A nanobody against a Tissierellia N-acetyltransferase

The starting design is a 122-residue nanobody set against an N-acetyltransferase from Tissierellia bacterium, possibly a single domain of that protein. All structures and binding effects described here are computed, and none has been measured.

Target sequence: MKIESGLDMFYIGETEEEPLAKVNYRIEYEKLYIDHVFVMPQLRGQGIAADLVEAVISYAKDKELQVVPICSYAKSYLNDRI

Starting design: EVQLQASGGGLVQAGGSLRLSCAASGSIAEIEEYAWYRQSPGKERELVAKSTSGGIEYADSVKGRFTISNDAAKNTVDLQMNSLKPEDTAVYYCNAEVLLEGEEVDIGLDVWGQGTQVTVSS

Modelled complex:
Amino acid sequence: MKIESGLDMFYIGETEEEPLAKVNYRIEYEKLYIDHVFVMPQLRGQGIAADLVEAVISYAKDKELQVVPICSYAKSYLNDRI
Amino acid sequence: EVQLQASGGGLVQAGGSLRLSCAASGSIAEIEEYAWYRQSPGKERELVAKSTSGGIEYADSVKGRFTISNDAAKNTVDLQMNSLKPEDTAVYYCNAEVLLEGEEVDIGLDVWGQGTQVTVSS
């Protein structure tokens, strides 16, 4: 499945208005905050949430931003990643 | 996994002092921002003290009596509580934004400690 870029998000789906999966972020100063990760129930268990968070990490690397996970999934994922 | 562990609570007479400590477990580079909150029975959790890049903020009810600090050598967030009053009786919770150095990006992780009971008797 292809990850697309939208307004303050990365998503999977035909449009950013009706995504099958998404990660929402916001940028303030030198930090990128990961606010929400959603994956449609039928798509869970395939590593999609992790792929979306990794897309955000790659974007943050390119922009030289510190990543700050806010939602519980992102917190757990990044805490385990280190 | 990074976790915060709060300690130092207990029973103390009015006018006494306690020092709360909140230790970060795991491999962290530093504690960037930190705070103490408290919650009394039947009330909402309230900010007691917070340290950010913009400075230190105290609740009006504790100004001049409480001091928040960070001990970088021990990776602890401390709250020195002097001139304690029965109204300070609450469960105290620490909160911190910790920095983890990653290979590709640095990670700021917001973590909470478990509460520690402070009881101030008259």

Residues are numbered sequentially along each chain, not by an antibody scheme. The nanobody sits on the target mainly through its CDR3 loop, where D106 and G108 form backbone hydrogen bonds with V67 in a target strand. Binder V105 rests against the target's I57, A60, K61 and V67, I107 against its L78 and I82, L109 against its P69, K75 and N79, and L100 against its I82. Binder E97 and E104 form salt bridges with target K31 and R81, respectively, while framework residues E1 and V2 touch target N79. Each mutant is made from, and compared with, the working design, meaning the best one so far.

The first substitution is G108L, and computed binding goes up. Glycine offers only its backbone bond to target V67. Leucine keeps that bond and lays a side chain across the target's K31, Q66 and V68. The newly covered surface probably outweighs the loss of the salt bridge from binder E97 to target K31. This mutant becomes the working design.

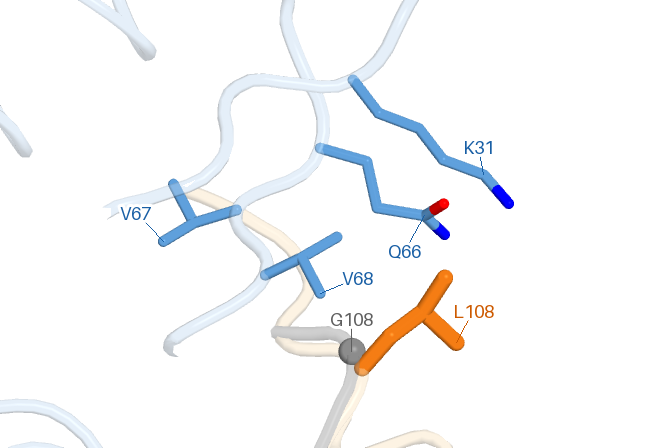
G108L is shown beside target K31, Q66, V67 and V68, with the old side chain in gray, the new one in orange and target residues in blue. Each close-up shows one of several predicted models, with close polar atoms joined by dashes; the text goes by what most predictions agree on, which may be fewer bonds.

With L108E, computed binding goes down. The mutant has no reliable pose, so its contacts cannot be read. Target K31 might seem a natural partner for glutamate, but the surface that leucine covers includes target V68 and probably suits a nonpolar group better. Leucine stays.

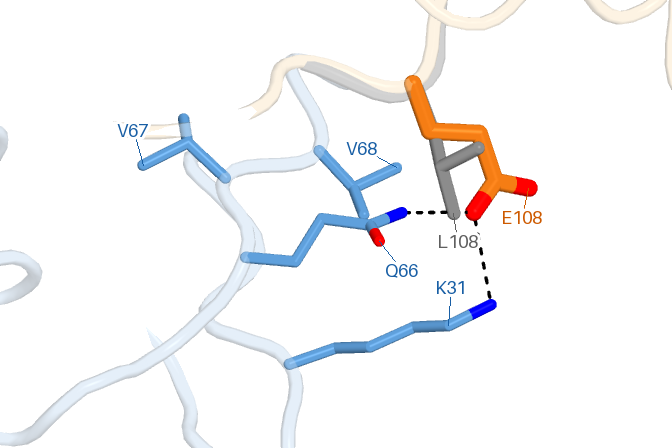
L108E is shown with target K31, Q66, V67 and V68.

V105M sends computed binding sharply down. Binder V105 nestles among the target's I57, A60, K61 and V67, between helix and strand, whereas the methionine mutant cannot be placed with confidence. Both side chains are hydrophobic, which suggests a problem of shape: the space may fit a short, branched group but not a longer one.

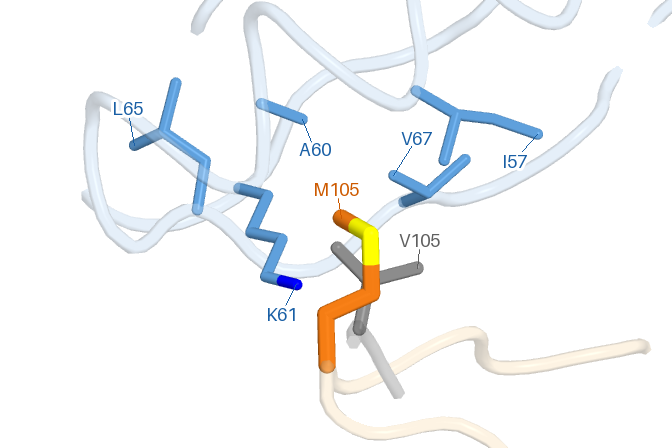
V105M is shown among target I57, A60, K61, L65 and V67.

For L99G, computed binding goes down. Binder L99 only grazes target Q66, so lost contact hardly explains the result or the mutant's uncertain pose. The leucine may support the shape of CDR3, which a flexible glycine would loosen.

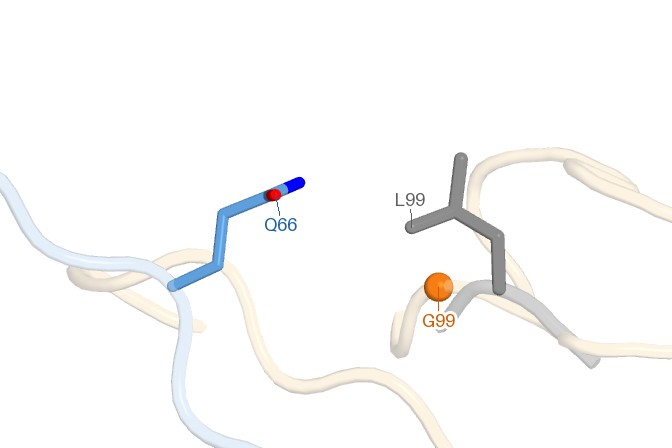
L99G is shown near target Q66.

D106V leaves computed binding about the same. Valine preserves the backbone bond to target V67 and adds packing on target Q66. Salt bridges appear from binder E103 to target R81 and from binder E104 to target K61, but binder V105 and I107 lose touch with target K61 and P69, respectively. The changes appear to cancel, and aspartate remains.

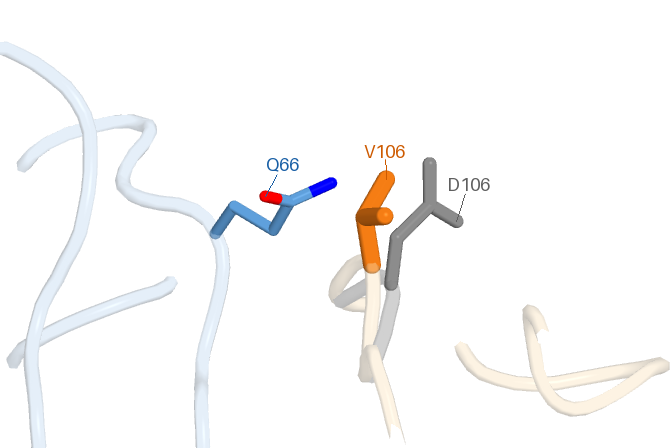
D106V is shown next to target Q66.

When E104Y is introduced, computed binding goes down. The binder's glutamate lies against target K61 and pairs with target R81, and with tyrosine no dependable pose emerges. A bulky, neutral ring may sit poorly between these long, positively charged side chains.

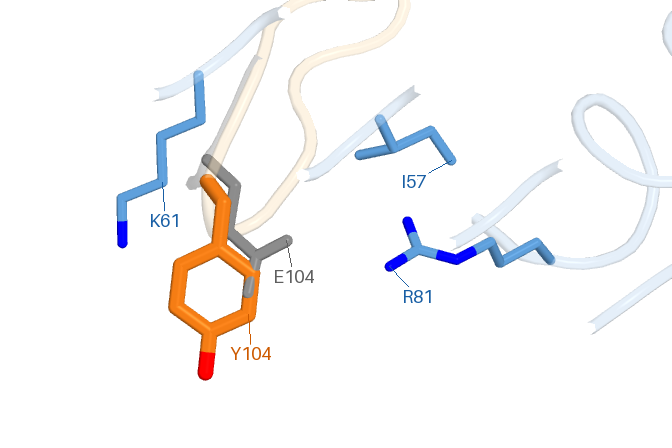
E104Y is shown with target I57, K61 and R81.

The double mutant L100D+L108T takes computed binding far down, and its placement is uncertain. It gives up the leucine that touches target I82 and the one that covers target K31, Q66 and V68. Putting polar groups at both nonpolar contacts is a plausible cause, although the loss cannot be divided between them.

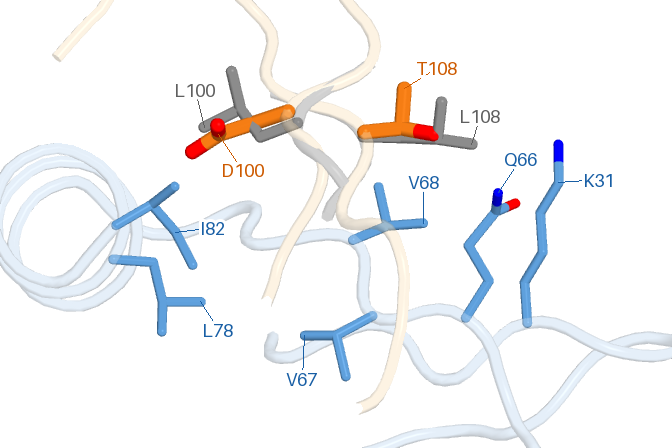
L100D+L108T is laid onto the earlier design's pose, with target K31, Q66, V67, V68, L78 and I82.

After L100Y, computed binding is essentially unchanged. Tyrosine touches target I82 just as leucine does, and binder E1 and S27 now hydrogen-bond to that residue's backbone. Meanwhile, binder V105 slips away from the target's I57, A60 and K61. The larger ring seems to trade one set of contacts for another, and it is not kept.

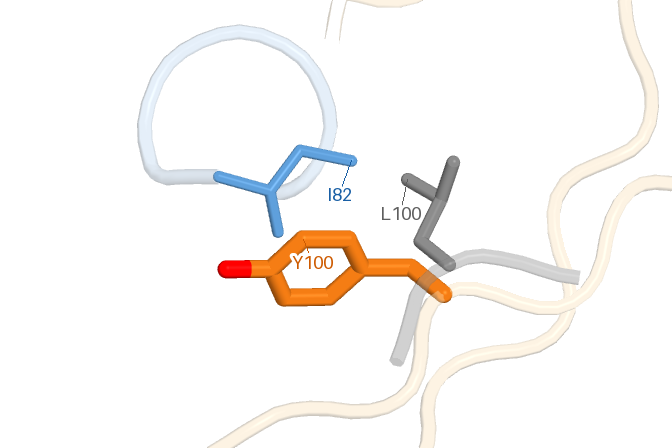
L100Y is shown beside target I82.

With D106W, computed binding again holds level. The backbone bond to target V67 survives, but the large indole finds no steady partner, and binder V105 loses contact with target I57 and A60. Position 106 appears to have room for bulk without rewarding it.

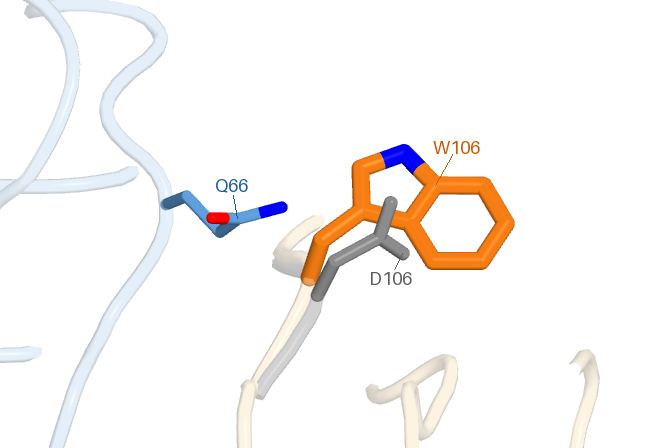
D106W is shown near target Q66.

D106P follows, and computed binding goes up. Proline packs on target Q66 and retains the backbone bond to target V67, which it can accept through its carbonyl. Binder E103 pairs with target R81 and binder E104 with target K61, while binder L100 leaves target I82. Valine made the same gains to no net effect, so these contacts alone do not explain the result. Proline's ring may help hold the backbone in its bound shape. The working design now carries L108 and P106.

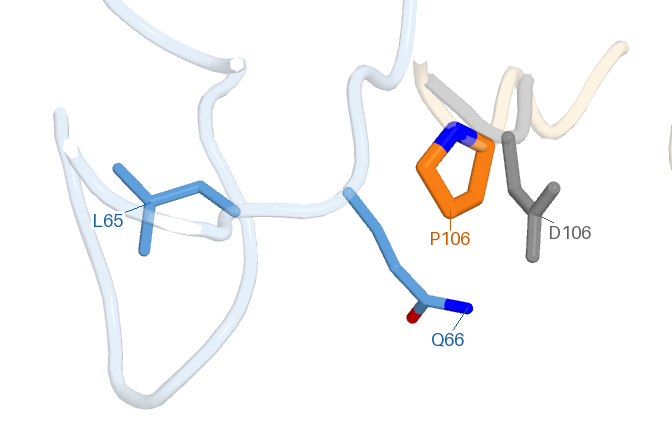
D106P is shown with target L65 and Q66.

On making D110Y, computed binding goes down steeply. Binder D110 forms a salt bridge with target K75, which tyrosine cannot do, and the mutant settles into no trustworthy pose. The lost charge may contribute, but so may the difficulty of fitting a ring at this point in the loop.

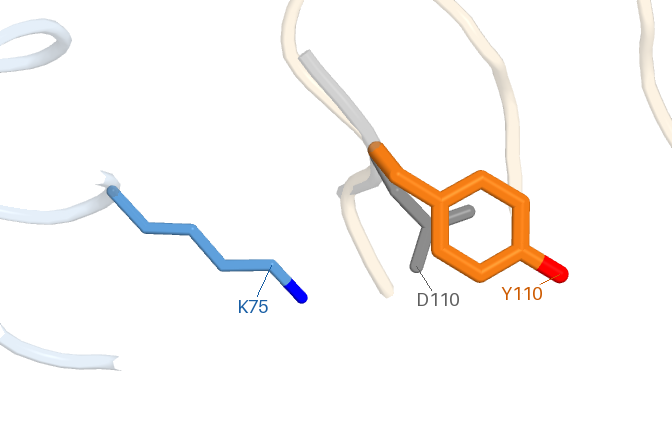
D110Y is laid onto the earlier design's pose beside target K75.

With G102F+E103R, computed binding goes up. Binder G102 has no lasting contact, whereas phenylalanine reaches the target's E54, I57, L78, R81 and I82, spanning a largely nonpolar patch between helices. At 103, arginine exchanges glutamate's salt bridge to target R81 for one to target E54. Binder L100 returns to target I82, though binder D110 loses its bridge to target K75. Both new side chains suit their surroundings, and neither is tested alone, so they share the credit. Both join the working design.

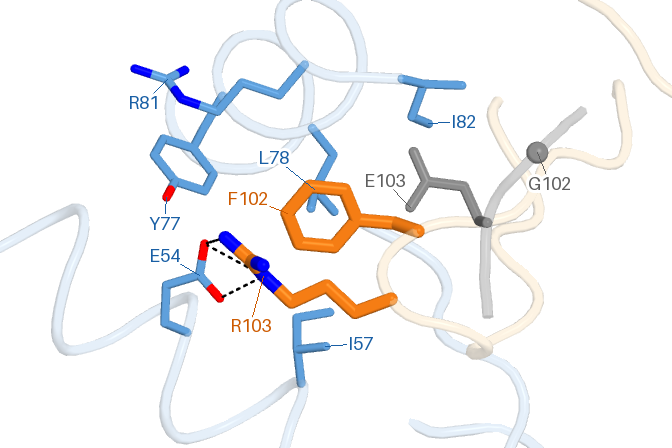
G102F+E103R is shown with the old binder laid onto the new pose, among target E54, I57, Y77, L78, R81 and I82.

E104Q+P106S makes little difference to computed binding. Glutamine replaces the salt bridge to target K61 with a hydrogen bond. Serine keeps proline's contacts with target Q66 and V67 and adds a hydrogen bond to Q66, while binder D110 regains target K75. In this combination neither the charge at 104 nor the ring at 106 is essential, perhaps because the new bonds compensate. The working design is unchanged.

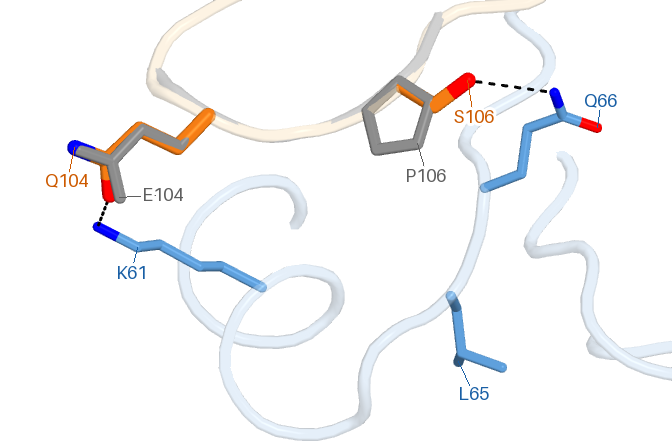
E104Q+P106S is shown with target K61, L65 and Q66.

For L108F+D110N, computed binding stays roughly where it is. Phenylalanine covers the same target residues as leucine, K31, Q66 and V68, and keeps the backbone bond to target V67. Asparagine, like the aspartate it replaces, only brushes target K75. The pair is not adopted, but it suggests that 108 accepts another large hydrophobic group and that 110 can do without a charge.

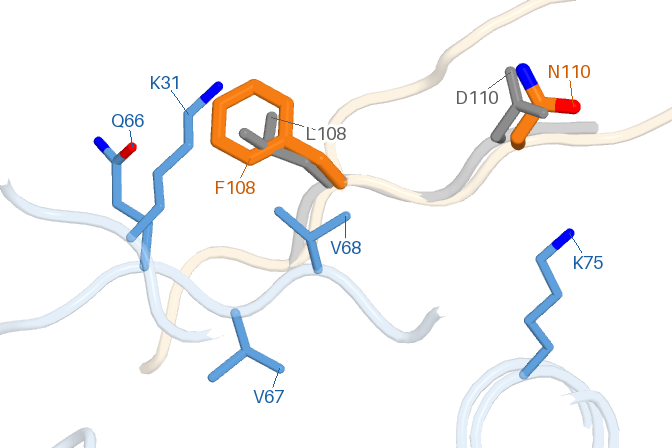
L108F+D110N is shown with target K31, Q66, V67, V68 and K75.

D110E also leaves computed binding steady. The longer glutamate forms a salt bridge with target K75, which aspartate scarcely reaches in the working design. An exposed ion pair competes with water and may add little, so the earlier loss with tyrosine probably owes more to bulk than to charge. Aspartate is retained.

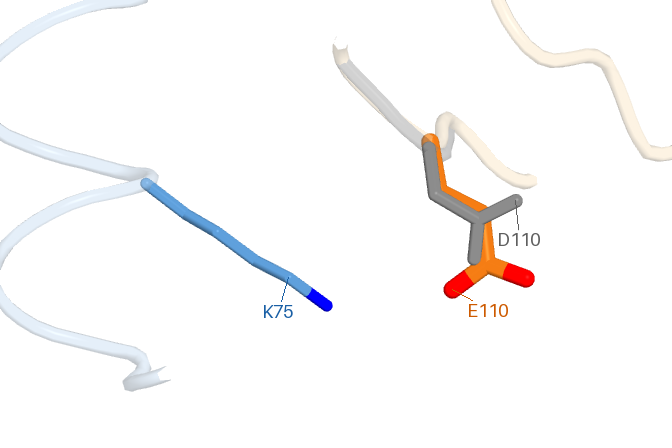
D110E is shown beside target K75.

With E104G+L108P, computed binding goes a long way down. Glycine abandons target K61. Proline still touches target V68 but loses target K31, Q66 and the backbone bond to V67, and binder V2 loses its hydrogen bond to target N79. Proline has no amide hydrogen to donate, so it probably disrupts strand pairing here in a way that it does not at 106. The glycine may also contribute to the loss.

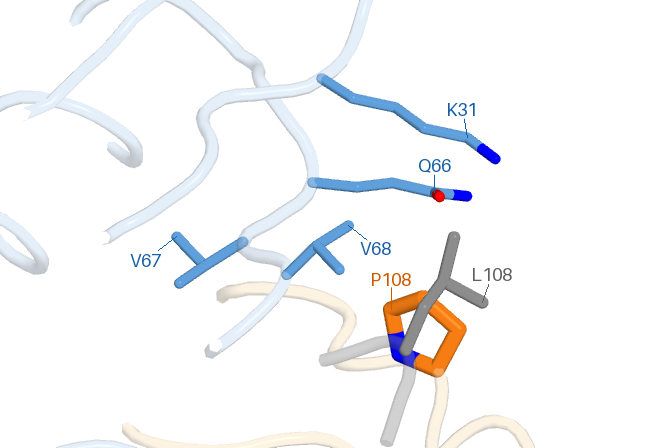
The L108P substitution is shown with target K31, Q66, V67 and V68.

I107L produces no clear change in computed binding. Leucine meets the same target residues as isoleucine, V67, P69 and L78, although binder F102 and R103 give up some nearby packing. This hydrophobic site seems to accept either branching pattern, and isoleucine stays.

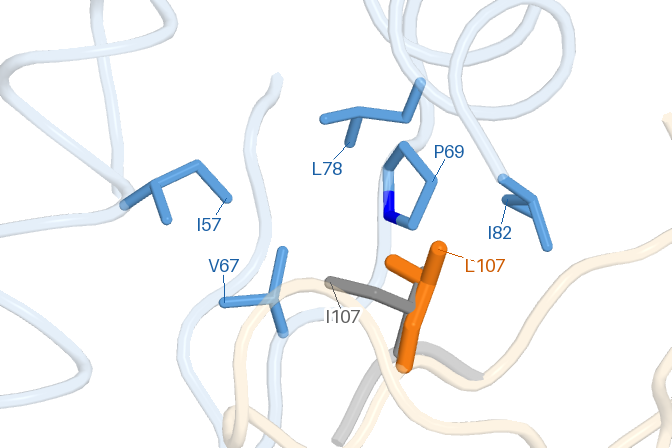
I107L is shown among target I57, V67, P69, L78 and I82.

With L100A, computed binding goes up. Alanine still touches target I82, and binder L109 shifts from target K75 to target P69. These small changes do not clearly explain the gain. A smaller side chain might let the loop settle more easily, although tyrosine was tolerated here earlier, before F102 was present. The substitution is kept.

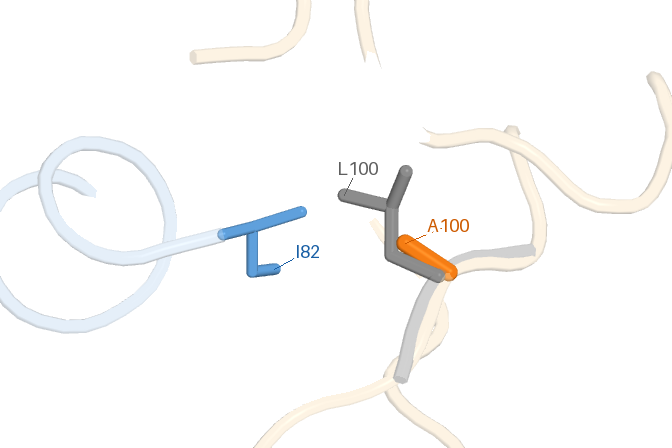
L100A is shown next to target I82.

The best design overall is therefore L100A+G102F+E103R+D106P+G108L. Its computed binding is far above that of the starting design, and its interface is predicted with confidence.

Final design: EVQLQASGGGLVQAGGSLRLSCAASGSIAEIEEYAWYRQSPGKERELVAKSTSGGIEYADSVKGRFTISNDAAKNTVDLQMNSLKPEDTAVYYCNAEVLAEFREVPILLDVWGQGTQVTVSS

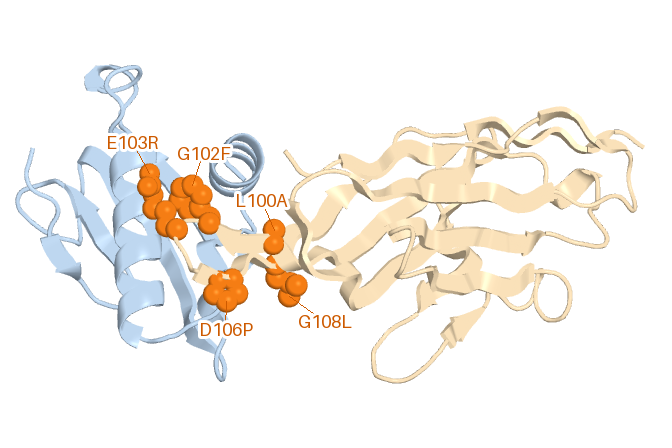
The whole final complex is shown with the target in pale blue, the binder in pale orange and the side chains that differ from the start as orange spheres.

The predictions favor a CDR3 that pairs its backbone with target V67 through positions 106 and 108 and surrounds that pairing with hydrophobic side chains. They favor a compact valine at 105 against target I57, K61 and V67, isoleucine or leucine at 107 against target V67, P69 and L78, and leucine, or perhaps phenylalanine, at 108 over target Q66 and V68. Phenylalanine at 102, near target I57 and L78, is favored together with arginine at 103 facing target E54. Proline is preferred at 106, though that position is tolerant, and alanine does best at 100 beside target I82.

At the edges, the predictions allow polar partners for the target's lysines: glutamate or possibly glutamine at 104 for K61, and aspartate, glutamate or possibly asparagine at 110 for K75. They disfavor methionine at 105, glutamate at 108, tyrosine at 104 or 110, and glycine at 99. The pairs L100D+L108T and E104G+L108P are also predicted to be costly, probably because they strip away hydrophobic cover or break the backbone pairing with the target's strand.